# Editing a minibinder against a sensor of an ECF-type sigma factor

The target is a sensor of an ECF-type sigma factor from Algoriphagus, possibly just one domain of it. The site is largely helical, with hydrophobic side chains bordered by charged residues and loops.

Target sequence: MKKLLLSAFILFAVGFGNAFAQTVDEEIKLVQEAFGKDKKTLIESYMNLSPEKAASFWPIYEEFEAERKVIGKERIMIINEYIEKFTHIGDAEADALTTRSLKNDAALNKLYSTYYSKLKKATSAMDAAKFIQVEFYISNTIRNVIQQELPFIGDI

The starting binder has 76 residues and four helices: MPDFTREEWAVLLVILLLLQQIKKNEDDGDDETKRALRRQLRRIVKNNPAFADFVEKLADDPDKIREAIEAIIDIL

Modelled complex:
């Protein structure tokens, strides 16, 4: 059980019950910092790079992560549109959502290819390949959870 | 720092997106849409009961829902 998750929700509920908009903003910032640090720590532990390779790796990772977040934001916007149109999805809407989703997946795959090449040059093919596998693992975990919490199209 | 899992943040995002649409459809939405949105939210909360108080408390504050969505989107 997620004792810490429950504590965060209790704080949200209490803060929203009062006129403490600053408290909510502070909690959001803490969540953003905690998640960002958590991913970086996870990448660090999986990659297990020598100090020299780590020095070359991390600047490239930060560039990758900034670009990935833009692509990830578009993916969430596609999901939001699906929820917005929940019971009003016909062939035209299904085609549009699927086409946007596939385009988003293609953009992410292109980003992976670009940064595999950059990381290979800065570290090694083995290190760069491991990064791609680790990144896929992290990304696919989140993607899987979101898909599991929504019905398949047409099953509303 | 909380020991939040990435899975828990993803579930919370879906909850927030559903709450946002429920609020948007409160006055103008057709009955089918309202039922579908509430049914799906109830299913998620049933499977994740720790979110129940959060959902009830936040349902009436669309600005805070929006802010939370934006924050979580930036980290997923």
């Amino acid at each position: 059980m997620k004792k810490l998750l429950l504590s965060a929700f209790i704080l949200f509920a209490v803060g929203f019950g009062n006129a403490f908009a600053q408290t909510v903003d502070e909690e959001i910032k803490l969540v953003q910092e905690a998640f960002g640090k958590d991913k970086k720590t996870l990448i660090e532990s999986y990659m297990n790079l020598s100090p020299e390779k780590a020095a070359s790796f991390w600047p490239i990772y930060e560039e990758f992560e900034a670009e990935r977040k833009v692509i990830g934001k578009e993916r969430i916007m596609i999901i939001n549109e699906y929820i917005e149109k929940f019971t009003h999805i016909g062939d035209a809407e299904a085609d549009a959502l699927t086409t946007r989703s596939l385009k988003n997946d293609a953009a992410l795959n292109k980003l992976y290819s670009t940064y595999y090449s950059k990381l290979k040059k800065a570290t090694s093919a083995m290190d760069a390949a491991k990064f791609i596998q680790v990144e896929f693992y992290i990304s696919n975990t989140i993607r899987n959870v979101i898909q599991q919490e929504l019905p398949f199209i047409g099953d509303i | 720092m909380p020991d939040f899992t990435r899975e828990e943040w993803a579930v919370l995002l879906v909850i927030l997106l559903l709450l946002q649409q429920i609020k948007k459809n409160e006055d103008d939405g057709d009955d089918e849409t309202k039922r579908a949105l509430r049914r799906q939210l109830r299913r998620i909360v049933k499977n994740n009961p720790a979110f129940a108080d959060f959902v009830e408390k936040l349902a009436d504050d669309p600005d805070k829902i929006r802010e939370a969505i934006e924050a979580i989107i930036d980290i997923l």

All structures and binding outcomes here come from computer prediction, with nothing measured in the lab. Each trial edits the working design, the best binder so far, and is compared with it. Edits made together share their outcome.

## Helix 1 and the edges of the site

Q: Binder Val11, in helix 1, rests against target Glu149, and Lys64, in helix 4, against target Phe16 and Val24. Do valine 11 to tyrosine and lysine 64 to phenylalanine leave predicted binding unchanged?

A: No, it drops sharply, and neither is kept. The tyrosine adds target Val145, while the phenylalanine meets target Phe9, Ala13 and Val24. The binder shifts and its Val14 loses target Glu149, suggesting that the rings displace existing packing.

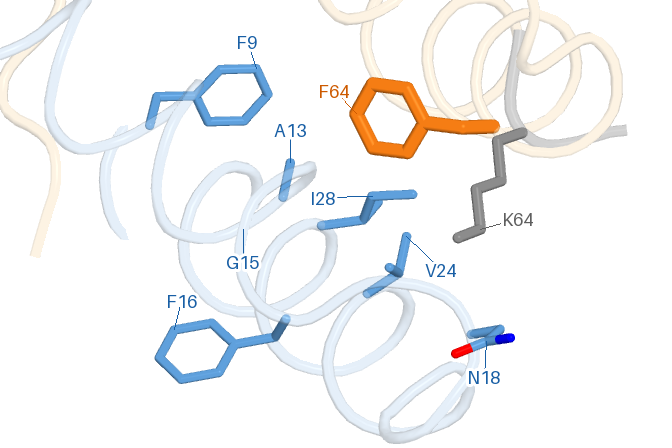
Lysine 64 to phenylalanine near target Phe9, Ala13, Phe16 and Val24, with the old side chain gray, the new one orange and the target blue. In every panel, a dashed line is a polar contact in that particular model; the description keeps to bonds found in a majority of the models.

Q: In helix 1, binder Glu7 touches target Thr141 and Val145, Glu8 has no stable partner, and Leu17 lies against target Asn80 and Ile83. With glutamate 7 to tyrosine, glutamate 8 to aspartate and leucine 17 to arginine, is the binder predicted to hold on as well?

A: No, far less well, and the edits are dropped. The model cannot place the binder reliably, so there are no contacts to read. A charge beside hydrophobic target Ile83 is one plausible cause.

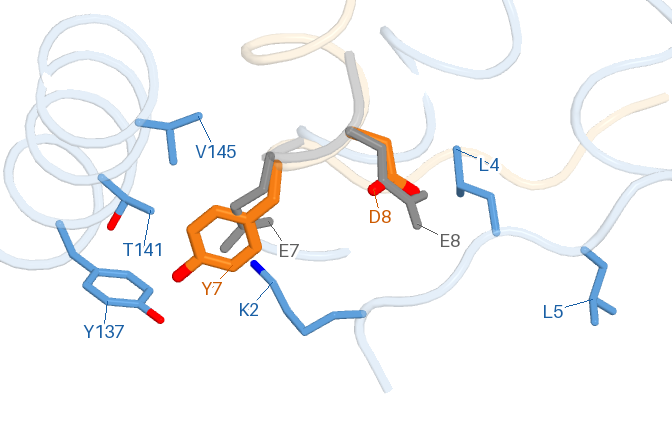
Glutamate 7 to tyrosine and glutamate 8 to aspartate, with target Leu4, Tyr137, Thr141 and Val145.

Q: Binder Gln21, in helix 1, contacts target Ile83 and Glu84. In helix 2, Arg39 grazes target Ile156 and Ile44 touches target Glu149. What is the predicted effect of glutamine 21 to arginine, arginine 39 to methionine and isoleucine 44 to lysine?

A: Negative, and strongly so; all are discarded. The lysine forms a salt bridge and a backbone hydrogen bond with target Glu149, but the arginine loses target Ile83 and the methionine finds no partner. The binder moves and its Val14 leaves target Leu150, so lost packing may outweigh the charge pairing.

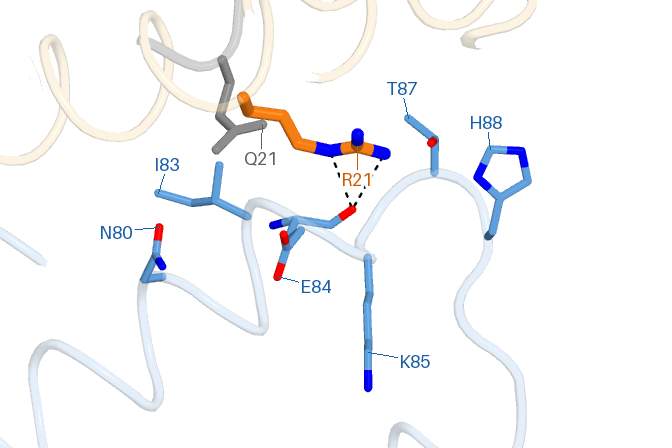
Glutamine 21 to arginine beside target Asn80, Ile83 and Glu84.

Q: Binder Ile44 still touches target Glu149, and Phe54, in helix 3, lies on target Phe12. What is the model's verdict on isoleucine 44 to serine and phenylalanine 54 to tyrosine?

A: Favourable: predicted binding improves, and both enter the working design. The serine hydrogen-bonds to target Glu149, and the tyrosine meets target Ala13. Binder Val11 gains target Val145 as Ala10 loses it, and binder Leu18 reaches target Ile83. A small hydroxyl probably suits the carboxylate better than a hydrocarbon does, though either edit could be responsible.

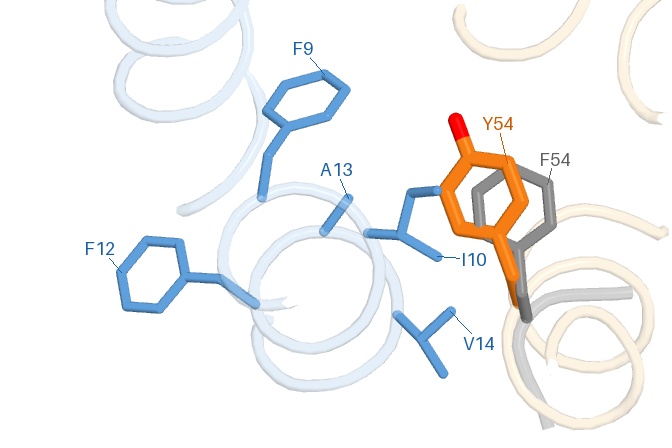
Phenylalanine 54 to tyrosine near target Phe9, Phe12 and Ala13.

## The surface around target Phe35, Phe86 and Glu149

Q: Binder Arg6, early in helix 1, touches target Phe35 and Ile138 and sits near the positive target residues Lys39 and Arg68. Binder Val11 now spans target Val145 and Glu149. Could you tell me whether arginine 6 to leucine and valine 11 to threonine improve or spoil predicted binding?

A: They spoil it and are left out. The leucine removes the charge conflict and adds target Thr141, but the threonine loses target Val145, which binder Ala10 picks up. A polar group at position 11 may suit that hydrophobic neighbour poorly.

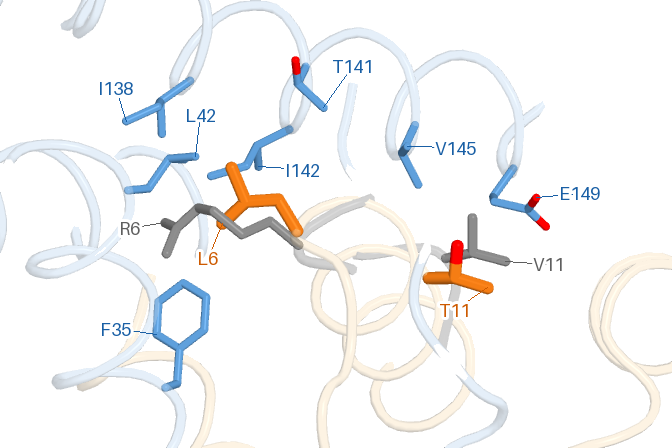
Arginine 6 to leucine and valine 11 to threonine, with target Phe35, Ile138, Thr141, Val145 and Glu149.

Q: In helix 2, binder Leu37 sits on target Phe86, and Arg39 brushes target Ile156. Do leucine 37 to phenylalanine and arginine 39 to lysine leave predicted binding unchanged?

A: No, it falls steeply, so the working design stays. The lysine has no lasting contact, while the ring spreads over target Ile83, Glu84 and Phe86. The binder shifts, and its Leu18 and Gln21 both lose target Ile83, as though the ring crowds them out.

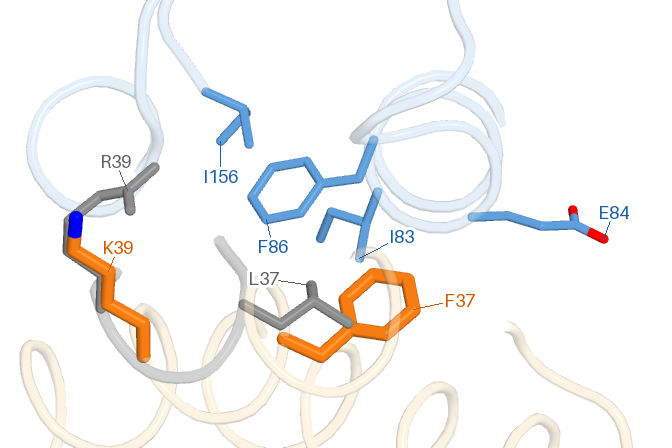
Leucine 37 to phenylalanine and arginine 39 to lysine, with target Ile83, Glu84, Phe86 and Ile156.

Q: Binder Asn48, in a loop, only just reaches target Glu149, and Tyr54 touches target Ala13. After asparagine 48 to tyrosine and tyrosine 54 to valine, is the modelled hold as good as before?

A: No, it is weaker, and both are set aside. The new tyrosine leans on target Glu149, and the valine meets target Ile10 instead of Ala13. These contacts do not clearly explain the loss.

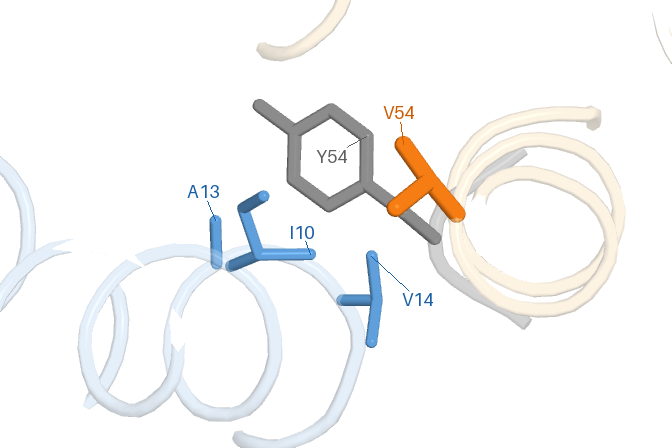
Tyrosine 54 to valine near target Ile10, Ala13 and Val14.

Q: Binder Trp9, in helix 1, contacts target Phe9, Val31 and Phe35. Binder Gln40, in helix 2, lies on target Phe86 and Pro151 and hydrogen-bonds to the target's Glu149 backbone, while binder Lys64 now touches target Ala21. How do tryptophan 9 to asparagine, glutamine 40 to valine and lysine 64 to arginine affect predicted binding?

A: Positively, and all are carried forward. The valine keeps target Phe86 and Pro151 without the hydrogen bond, and the asparagine and arginine have no steady partners. The binder resettles: its Asp3 forms a salt bridge with target Lys37, its Glu67 moves clear of the like-charged target Asp25, and its Ile75 leaves target Gln32 and Phe35. The gain may come from this new seating or from valine's fit to a nonpolar patch.

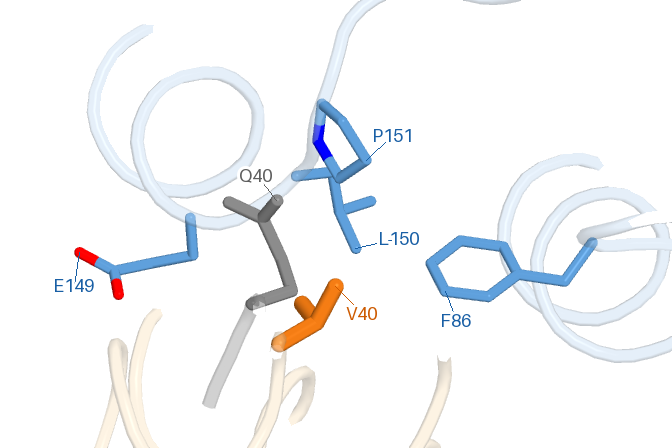
Glutamine 40 to valine among target Phe86, Glu149, Leu150 and Pro151.

Q: Binder Val11 spans target Val145 and Glu149, Asn48 skims target Glu149, and Asp74, in helix 4, has a backbone hydrogen bond with target Lys69. What is the verdict on valine 11 to threonine, asparagine 48 to histidine and aspartate 74 to glutamate?

A: Unfavourable, with weaker predicted binding, so none is kept. The histidine hydrogen-bonds to target Glu149, but the glutamate hardly reaches target Lys69, and the threonine again loses target Val145. Either loss could outweigh the new bond.

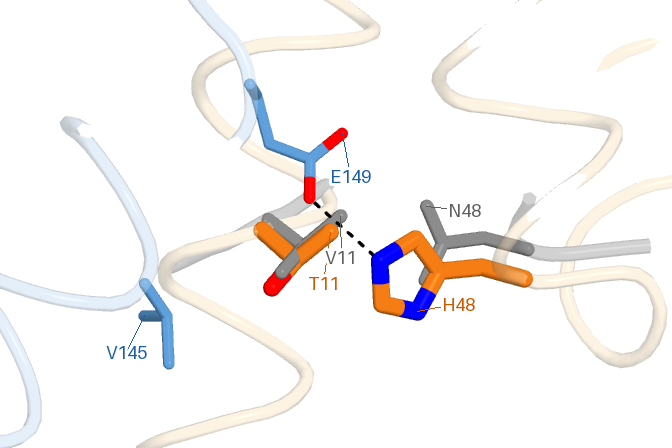
Valine 11 to threonine and asparagine 48 to histidine beside target Val145 and Glu149.

## The binder's ends and loops

Q: Binder Asp3, in the opening loop, holds target Lys37 through packing, a salt bridge and a backbone hydrogen bond. Binder Arg6 now lies against target Lys37 and Lys39, and Asp74 bonds to target Lys69. Would you say aspartate 3 to glycine, arginine 6 to leucine and aspartate 74 to glutamate help or harm predicted binding?

A: They harm it and are dropped. The glutamate keeps its bond, but the glycine loses target Lys37, and the leucine only skims target Gly36, Lys37, Leu42 and Ile138. The binder shifts and its Ala36 leaves target Phe86, perhaps because the opening loop has lost an anchor.

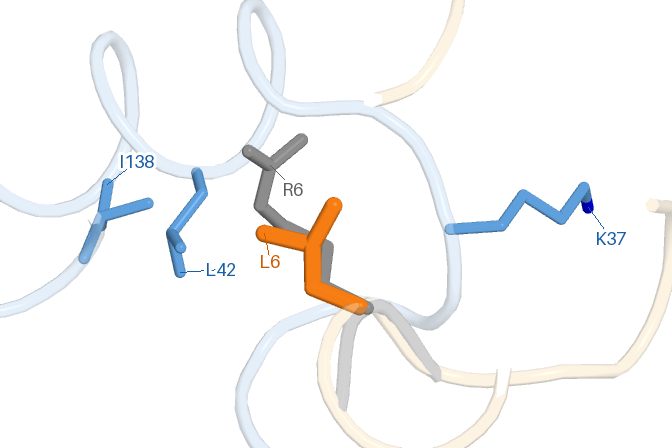
Arginine 6 to leucine near target Lys37, Leu42 and Ile138, with the old binder laid onto the new pose.

Q: Binder Asp3 and Arg6 have those same partners, while Asp28, in a loop, has none. Do aspartate 3 to glycine, arginine 6 to leucine and aspartate 28 to glutamate leave predicted binding unchanged?

A: No, it goes down a long way, and they are discarded. The glycine grazes target Ala34, and the glutamate stays free. The leucine settles on target Ile138, Thr141 and Ile142 as the binder moves, and binder Ala10 trades target Ile146 for Val145. The new packing apparently cannot make up for the lost seating.

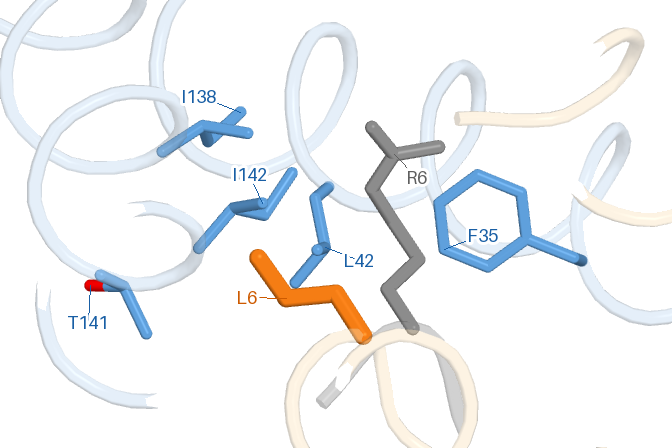
Arginine 6 to leucine near target Ile138, Thr141 and Ile142, with the old binder laid onto the new pose.

Q: Binder Asp3 pairs with target Lys37. In helix 2, binder Thr33 hydrogen-bonds to target Thr87 and His88, and Val40 sits on target Phe86 and Pro151. With aspartate 3 to serine, threonine 33 to alanine and valine 40 to isoleucine, is the predicted grip as firm?

A: No, it is much weaker, and the working design stands. The serine has no partner, the alanine touches target Phe86, and the isoleucine moves to target Glu149. In the shifted complex, binder Asp30 also loses its hydrogen bond to target His88. Removing polar anchors at both ends of the site probably contributes.

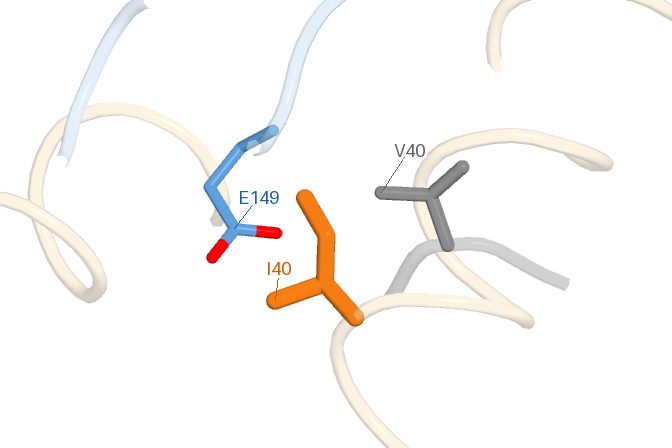
Valine 40 to isoleucine beside target Glu149, with the old binder laid onto the new pose.

Q: Binder Arg6 rests on target Lys37 and Lys39, and the terminal Leu76 makes a backbone hydrogen bond with target Arg68. What is the predicted effect of arginine 6 to phenylalanine and leucine 76 to alanine?

A: Negative, by a wide margin; neither stays. The ring contacts target Phe35, Lys39, Leu42, Ile138 and Ile142, while the alanine meets target Gly72 and Ile76 and bonds to target Arg75. The binder shifts, breaking the salt bridge from its Asp3 to target Lys37. Hydrophobic residues at position 6 may favour a poorer seating, though none is tested alone.

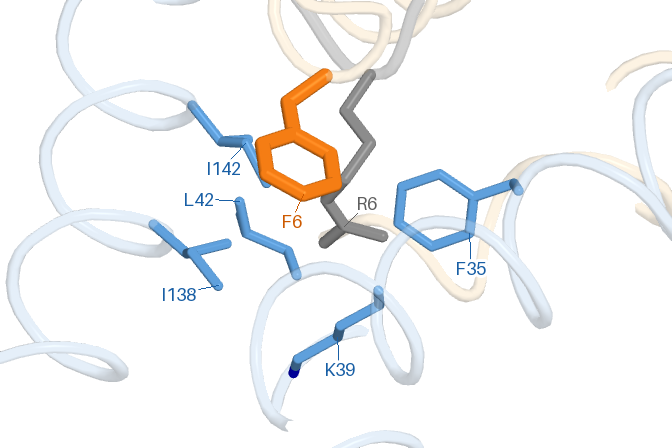
Arginine 6 to phenylalanine among target Phe35, Lys39, Leu42, Ile138 and Ile142, with the old binder laid onto the new pose.

## Helices 1 and 2 near target Ile83 and Thr87

Q: In helix 2, binder Glu32 touches target Thr87, and Arg43 has no regular partner. What is the verdict on glutamate 32 to aspartate and arginine 43 to lysine?

A: Neutral. Predicted binding is about the same, and the edits are not adopted. The shorter aspartate just reaches target Thr87, the lysine stays free, and binder Ala36 loses target Phe86. Both edits preserve charge at the periphery, which may be why they are tolerated.

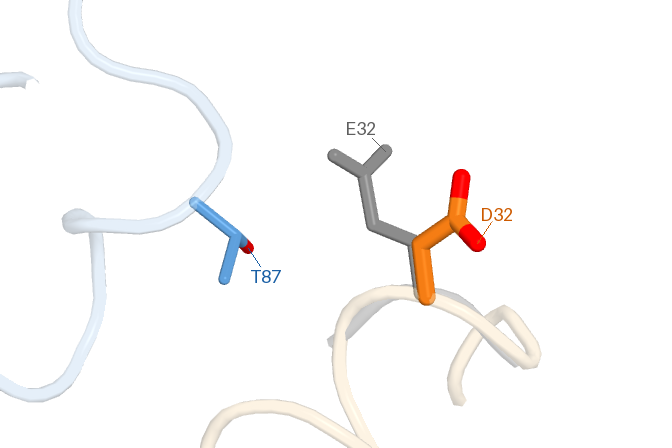
Glutamate 32 to aspartate beside target Thr87.

Q: Binder Leu18 and Gln21, in helix 1, share target Ile83, with Gln21 also touching target Glu84. Binder Val40 covers target Phe86 and Pro151. Could you tell me whether leucine 18 to phenylalanine, glutamine 21 to arginine and valine 40 to leucine improve or spoil predicted binding?

A: They spoil it badly and are rejected. Yet the old contacts remain: the ring adds target Leu150, the leucine adds target Ile156, and the arginine forms a salt bridge with target Glu84. The contacts do not explain the drop, though crowding is possible.

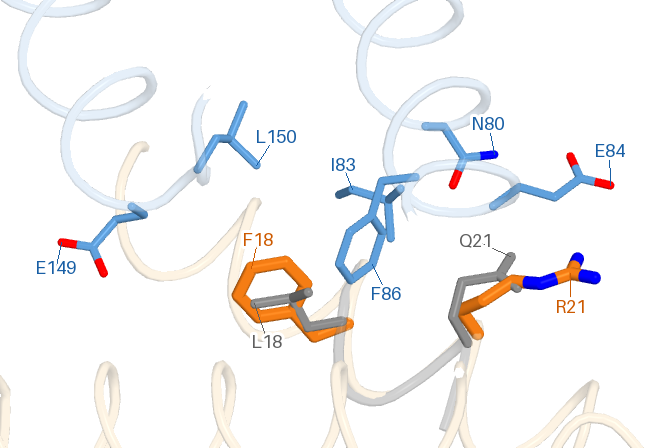
Glutamine 21 to arginine and leucine 18 to phenylalanine, with target Ile83, Glu84 and Leu150.

Q: Binder Leu17 lies on target Asn80 and Ile83, Leu37 on target Phe86, and Val40 on target Phe86 and Pro151. Do leucine 17 to isoleucine, leucine 37 to valine and valine 40 to phenylalanine leave predicted binding unchanged?

A: No, it falls greatly, and none is retained. Each keeps its partners, but the binder shifts, its Ala10 trades target Ile146 for Val145, and its Asp3 loses the salt bridge to target Lys37. Side-chain shape seems to matter here as well as hydrophobicity.

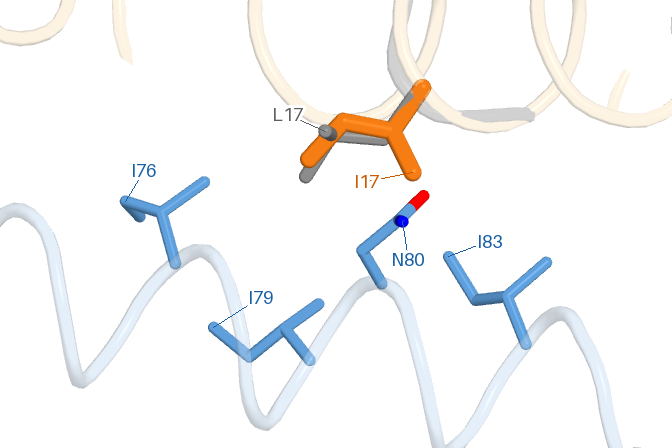
Leucine 17 to isoleucine near target Ile76, Ile79, Asn80 and Ile83, with the old binder laid onto the new pose.

## The whole interface

The best design carries tryptophan 9 to asparagine, glutamine 40 to valine, isoleucine 44 to serine, phenylalanine 54 to tyrosine and lysine 64 to arginine. It is predicted to bind far better than the starting binder, with a confidently modelled interface.

Final sequence: MPDFTREENAVLLVILLLLQQIKKNEDDGDDETKRALRRVLRRSVKNNPAFADYVEKLADDPDRIREAIEAIIDIL

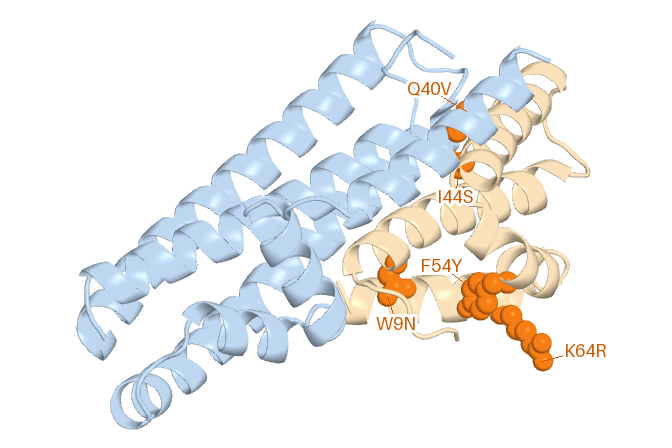
The whole final complex, with the target pale blue, the binder pale orange and side chains that differ from the start as orange spheres.

The predictions favor small to medium aliphatic side chains in the centre. Binder Ala10, Val11 and Val14 cover target Ile142, Val145, Ile146 and Leu150, and binder Leu13, Leu17 and Leu18 cover target Ile76 and Ile83. Binder Ala36, Leu37 and Val40 gather around target Phe86.

At the rim, they favor polar partners: an acid at binder position 3 for target Lys37, hydrogen bonds from binder Asp30 and Thr33 to the target's Thr87 and His88 loop, and a small hydroxyl at position 44 for target Glu149. Helix 4 and the tail add packing on target Ile76 and backbone hydrogen bonds with target Arg68 and Lys69.

They weigh against aromatic rings at binder positions 11, 18, 37 and 40, aliphatic residues larger than valine at 40, threonine at 11, arginine at 17 or 21, hydrophobic replacements for Arg6, and the loss of Asp3. Each warning comes from combined edits and so is tentative. Across the trials, extra contacts often accompany weaker predicted binding, especially when existing packing or anchors are disturbed.